The target is the small subunit of exodeoxyribonuclease 7 from Xanthomonas axonopodis pv. citri. The binding site runs along its helices and onto a C-terminal loop, mixing hydrophobic and acidic side chains.

Target sequence: MAKKSLNETSPVARFEQSLEELEQLVQKMEVGDLSLEQSLTAYERGIGLYRDCQQALEQAELRVRLLTDPARPELAEAFEPPSLDG

Starting minibinder, 63 residues: SIRAAIKVVDSFRKNFKGIAKKYKEIAKLIGGEAKDEDEKTIKLVDKVIDIFERWIKKLERQL

A model of the two together, with the target as the first chain:
Amino acid sequence: MAKKSLNETSPVARFEQSLEELEQLVQKMEVGDLSLEQSLTAYERGIGLYRDCQQALEQAELRVRLLTDPARPELAEAFEPPSLDG
Amino acid sequence: SIRAAIKVVDSFRKNFKGIAKKYKEIAKLIGGEAKDEDEKTIKLVDKVIDIFERWIKKLERQL
Repeated sequence: MAKKSLNETSPVARFEQSLEELEQLVQKMEVGDLSLEQSLTAYERGIGLYRDCQQALEQAELRVRLLTDPARPELAEAFEPPSLDG
Repeated sequence: SIRAAIKVVDSFRKNFKGIAKKYKEIAKLIGGEAKDEDEKTIKLVDKVIDIFERWIKKLERQL
């Protein structure tokens, strides 16, 4: 798991790893019988992985969002420096 | 409870559908290298949606 850790690179790679872990948990639920404890663990892990994926997507979205949502000018500074005064 | 878990997973599934829609629109606005990365992200989001749907079905069977 250190071989493809979440702190390594792009939001897509982090997203992909989180998704693979979630898929493995759900496949266990589909193929075999999970105990109530295992189902709770899979649920909690899925929530964490989902949040990680959502954060990665939001960061990538901010990079482009300035084209469609000028209501957040403080975020625009990272994308379009000061020429956006209005 | 299993019913509470189903509600939470369903809520996350709907949120991912909204994110996927936004990403598809954003991918049309950008090109080149960034577009390729966003298309990979869209595939992953679609896969998450499918996994959550299967997860919900599994949880419902445990009711």

All structures and effects described here come from computation, and none from experiment. Each candidate is made from, and compared with, the best design so far, called the incumbent. Replacements are always in the binder.

The first candidate changes Lys47 to Arg in helix 2. The starting design has no reliable placement on the target, so the lysine has no assignable partners. The predicted effect is nil, and the placement stays uncertain.

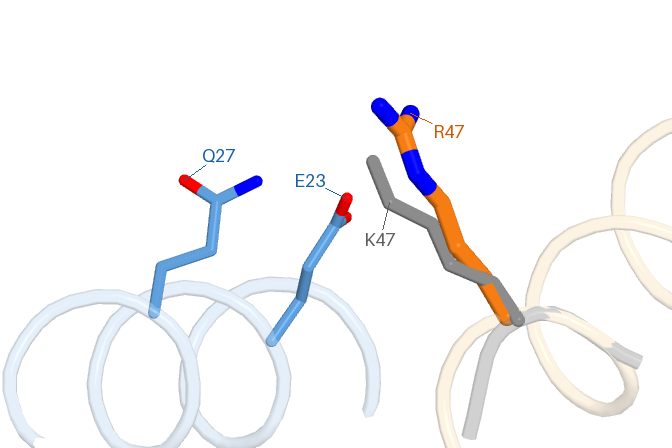
Lys47 to Arg near target Glu23 and Gln27, with the old binder laid onto the new pose, the old side chain in gray, the new in orange and target residues in blue. Dashes in these pictures mark polar contacts in a single prediction; some don't hold up in repeat predictions, and the text doesn't count them.

The second candidate changes Phe16 to Tyr, adding a hydroxyl to a ring in helix 1. The predicted effect is neutral: this design ranks as poorly as the start and has no dependable pose.

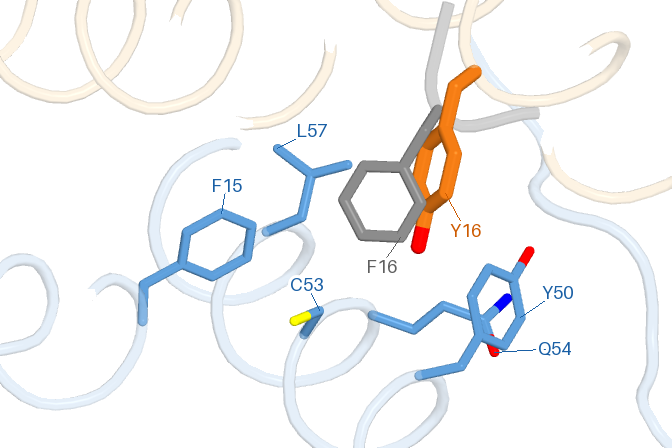
Phe16 to Tyr, with target Phe15, Tyr50 and Leu57.

The third changes Ile26 to Asn, making a hydrophobic position in helix 1 polar. No change is predicted, and the binder's position remains unresolved.

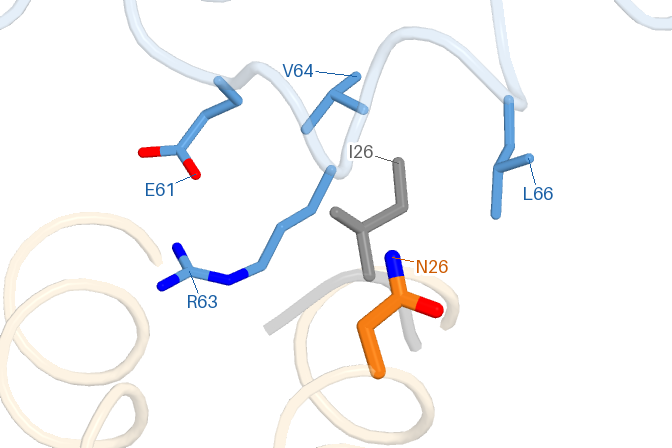
Ile26 to Asn, with target Glu61, Arg63 and Val64.

The fourth combines Phe12 to Ile and Ile26 to Ala in helix 1 with Lys47 to Leu in helix 2. The predicted effect is again nil, with no trustworthy contacts to interpret. The start remains the incumbent.

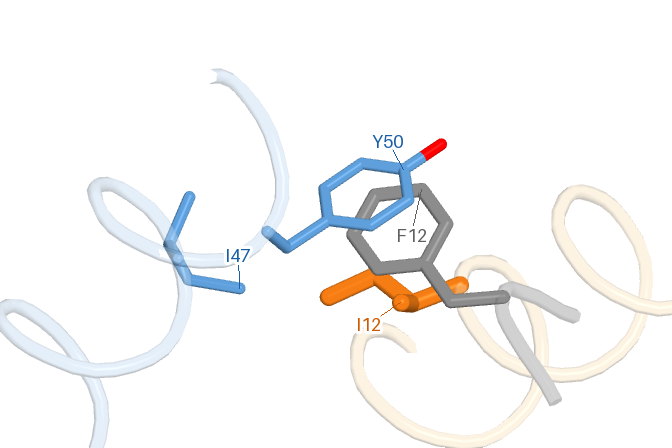
Phe12 to Ile, with target Ile47 and Tyr50.

The fifth pairs Asp38 to Leu with Lys47 to Arg, both in helix 2. The predicted effect is large and positive, and this candidate becomes the incumbent. Leu38 rests against target Val64 and Phe79, while Arg47 forms salt bridges with target Glu16 and Glu23 and lies against Leu19. Leucine probably suits a hydrophobic patch where a carboxylate would be costly to bury. Since Arg47 alone makes no difference, the gain requires Leu38, though whether Leu38 suffices is untested.

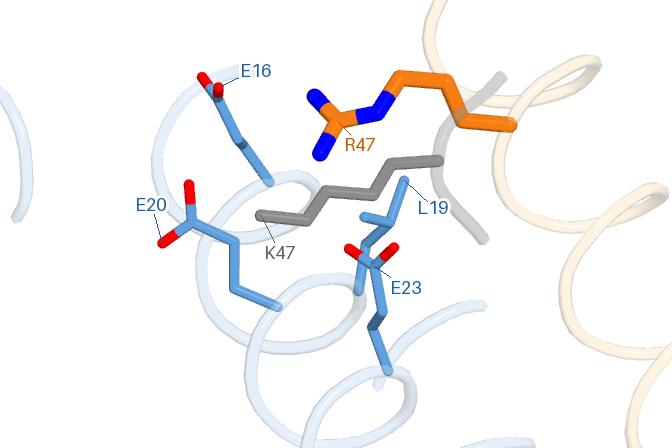
Lys47 to Arg, with target Glu16, Leu19 and Glu23.

The sixth candidate changes Lys22 to Arg in helix 1, where the lysine touches target Phe79 and hydrogen-bonds to its backbone. The predicted effect is about neutral, so the incumbent stays. Arg22 meets target Pro81 instead, and binder Glu37 loses contact with target Leu67. The lysine's hydrogen bond appears dispensable.

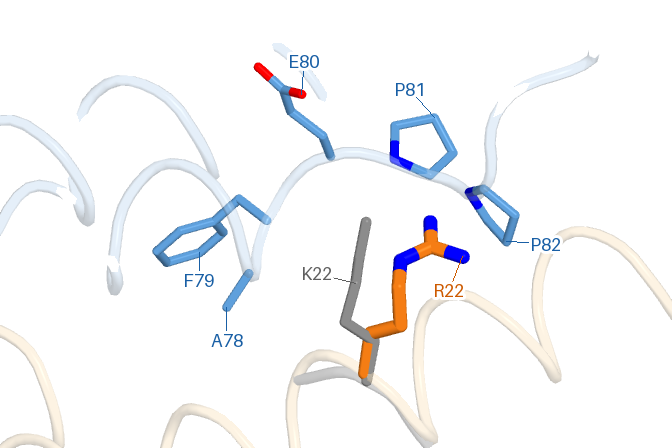
Lys22 to Arg, with target Phe79 and Pro81.

The seventh combines Phe16 to Trp, Lys22 to Glu and, in helix 2, Thr41 to Ile. Phe16 sits against target Phe15, Tyr50, Cys53 and Leu57, Lys22 engages target Phe79, and Thr41 only grazes target Val12, Phe15, Leu57 and Ala60. The predicted effect is negligible, and none is kept. Trp16 retains the phenylalanine's partners and hydrogen-bonds to target Tyr50, Ile41 contacts target Val12 and Ala60, and Glu22 just brushes target Ala78. Losses elsewhere, including the hydrogen bond from binder Asn15 to target Tyr50, may offset the gains.

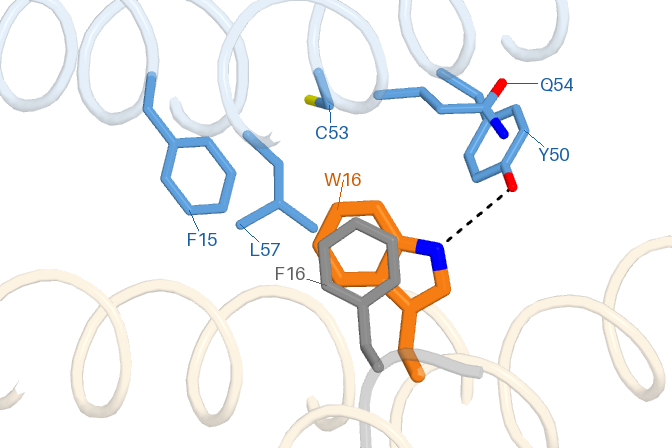
Phe16 to Trp, with target Phe15, Tyr50, Cys53 and Leu57.

The eighth changes Ala5 to Trp in helix 1 and Trp55 to Ser in helix 2. Both old residues touch target Tyr43, and Trp55 also covers target Val26, Met29 and Gly46. The predicted effect is strongly negative, and the binder can no longer be placed reliably. Serine may leave a hydrophobic surface uncovered, or Trp5 may crowd target Tyr43; the pairing cannot separate these possibilities.

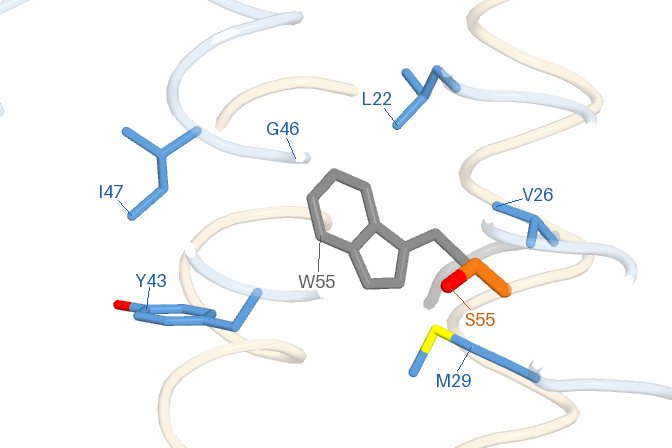
Trp55 to Ser, with target Val26, Met29, Tyr43 and Gly46.

The ninth changes Lys22, the hydrogen-bond partner of the target Phe79 backbone, to Phe. A large negative effect is predicted. The ring lies along target Ala78 through Pro82, but binder Tyr23 loses its packing against target Glu61 and Phe79. Because arginine and glutamate give up the same hydrogen bond without evident cost, the likelier cause is that an aromatic ring here disturbs neighbouring packing.

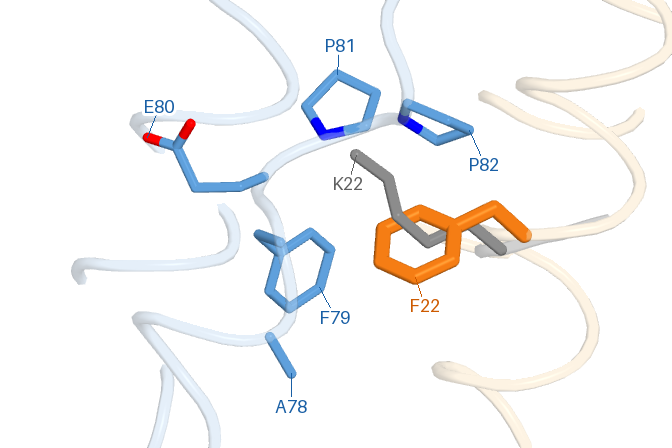
Lys22 to Phe, with target Ala78 through Pro82.

The tenth candidate changes Lys58 to Ala in helix 2. The lysine touches target Met29 and Glu30 and hydrogen-bonds to the Met29 backbone. Here the predicted effect is positive, and Ala58 joins the incumbent. Alanine keeps both neighbours without the hydrogen bond. Binder Ile2 now reaches target Leu36 and Leu40, and binder Val8 reaches target Tyr43, although some packing is lost elsewhere. A short side chain may let this end of the binder settle closer.

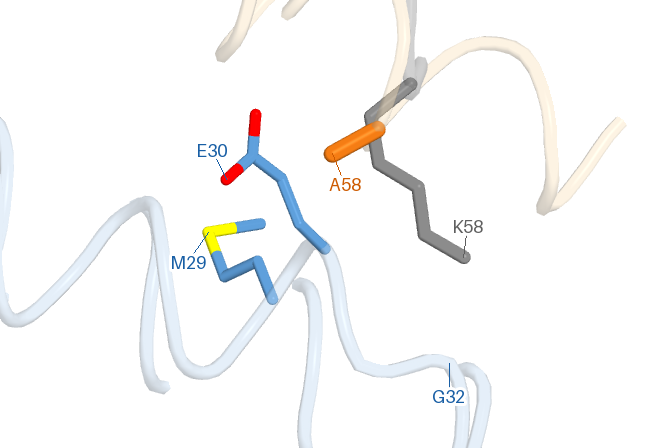
Lys58 to Ala, with target Met29 and Glu30.

The eleventh combines Tyr23 to Leu and Ile26 to Leu in helix 1 with Arg61 to Lys in helix 2. Tyr23 contacts target Leu57, Glu61 and Phe79, hydrogen-bonding to Glu61. Ile26 lies against target Ala78 and Phe79, and Arg61 hydrogen-bonds to the target Glu30 backbone. The predicted effect is sharply negative. Leu23 keeps only a contact with target Glu61, Leu26 shifts to target Val64 and Arg65, and Lys61 scarcely reaches target Glu30. Helix 2 also loses contacts with target Leu67. The lost hydrogen bonds and reduced packing on target Phe79 plausibly matter, but no single replacement can be blamed.

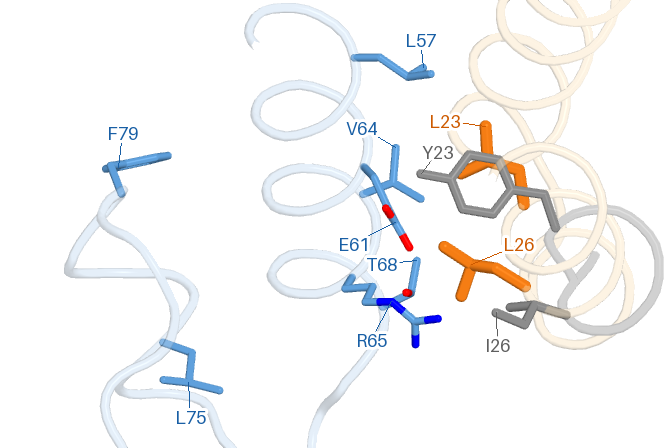
Ile26 to Leu and Tyr23 to Leu, with target Leu57, Glu61, Val64 and Phe79.

The twelfth changes Leu44 to Val and Ala58 to Arg, both in helix 2. Leu44 nestles among target Val12, Phe15, Glu16 and Leu19, while Ala58 touches target Met29 and Glu30. The predicted effect is negative and large, so the incumbent stands. Val44 loses target Val12 and Leu19. Arg58 hydrogen-bonds to the backbones of target Met29 and Glu30, yet the contacts gained by binder Ile2 and Val8 disappear. Valine may be too short, arginine too long, or both.

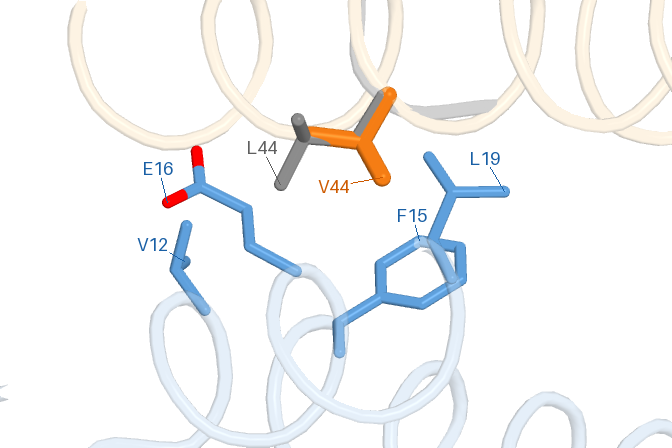
Leu44 to Val, with target Val12, Phe15, Glu16 and Leu19.

The thirteenth combines Ala5 to Arg, Phe16 to Trp and Lys22 to Glu in helix 1. In the incumbent, Ala5 touches target Tyr43, Phe16 meets target Tyr50, Gln54 and Leu57, and Lys22 hydrogen-bonds to the target Phe79 backbone. The predicted effect is slightly positive, and all three are carried forward. Arg5 lies against target Leu40 and Tyr43, Trp16 adds target Phe15, Cys53 and a hydrogen bond to Tyr50, and Glu22 skims target Ala78. Binder Ile2 and Val8 lose their added contacts. The larger ring may fill its site better, but Trp16 and Glu22 also occur in the neutral seventh candidate, so the source of the gain is uncertain.

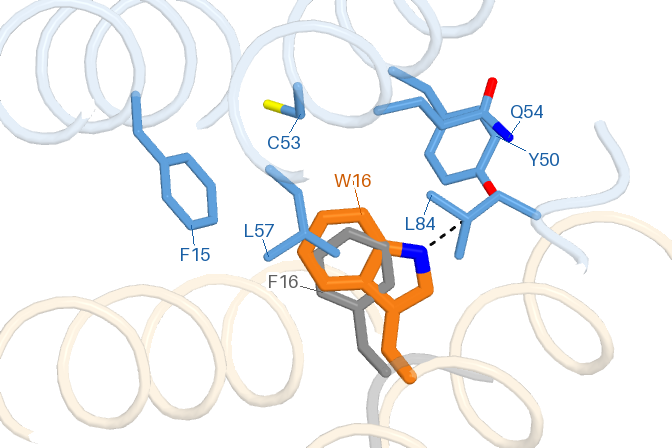
Phe16 to Trp, with target Phe15, Tyr50, Cys53, Gln54 and Leu57.

The fourteenth changes Arg5 to Ala and, in helix 2, Ala34 to Gly. Arg5 contacts target Leu40 and Tyr43, and Ala34 contacts target Leu67. The predicted effect is roughly neutral, and neither replacement is kept. Ala5 retains target Tyr43, and binder Ile2 and Val8 regain their contacts. Gly34 hardly touches the target, however, and binder Glu33 loses its salt bridge to target Arg63, so gains and losses may cancel.

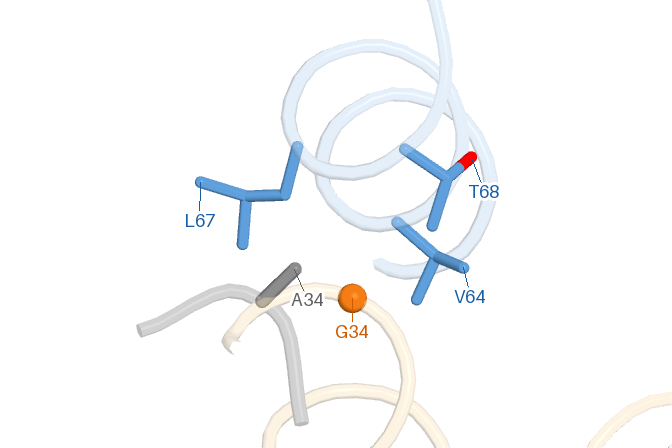
Ala34 to Gly, with target Val64, Leu67 and Thr68.

The best design overall is the thirteenth candidate, which ranks far above the start and has a confidently predicted interface. It carries Arg5, Trp16, Glu22, Leu38, Arg47 and Ala58.

Final sequence: SIRARIKVVDSFRKNWKGIAKEYKEIAKLIGGEAKDELEKTIKLVDRVIDIFERWIKALERQL

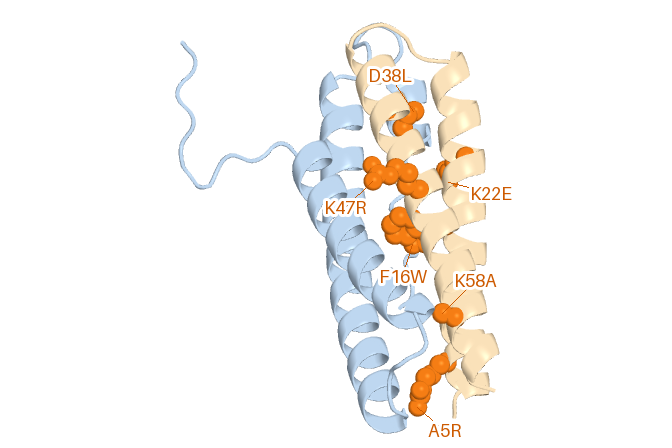
The final complex, with the target in pale blue, the binder in pale orange and side chains that differ from the start as orange spheres.

Against this target, the predictions favor a long hydrophobic face edged with basic residues. The best-supported choices are leucine at binder position 38, facing target Val64 and Phe79 and tested together with Arg47, and a small residue at position 58. In the model, helix 2 also places Leu44, Val48 and Ile51 around target Leu19, and Trp55 across target Val26, Met29 and Tyr43, while binder Arg47 and Arg54 pair with target glutamates. Helix 1 contributes aromatic rings at positions 12 and 16 beside target Tyr50, with Tyr23 and Ile26 against target Phe79. Position 22 tolerates either charge.

The predictions disfavor aspartate at binder position 38 and phenylalanine at 22. Less certainly, because the replacements come in groups, they disfavor shrinking Leu44 or Trp55, placing tryptophan at 5 or arginine at 58, and exchanging Tyr23, Ile26 and Arg61 together.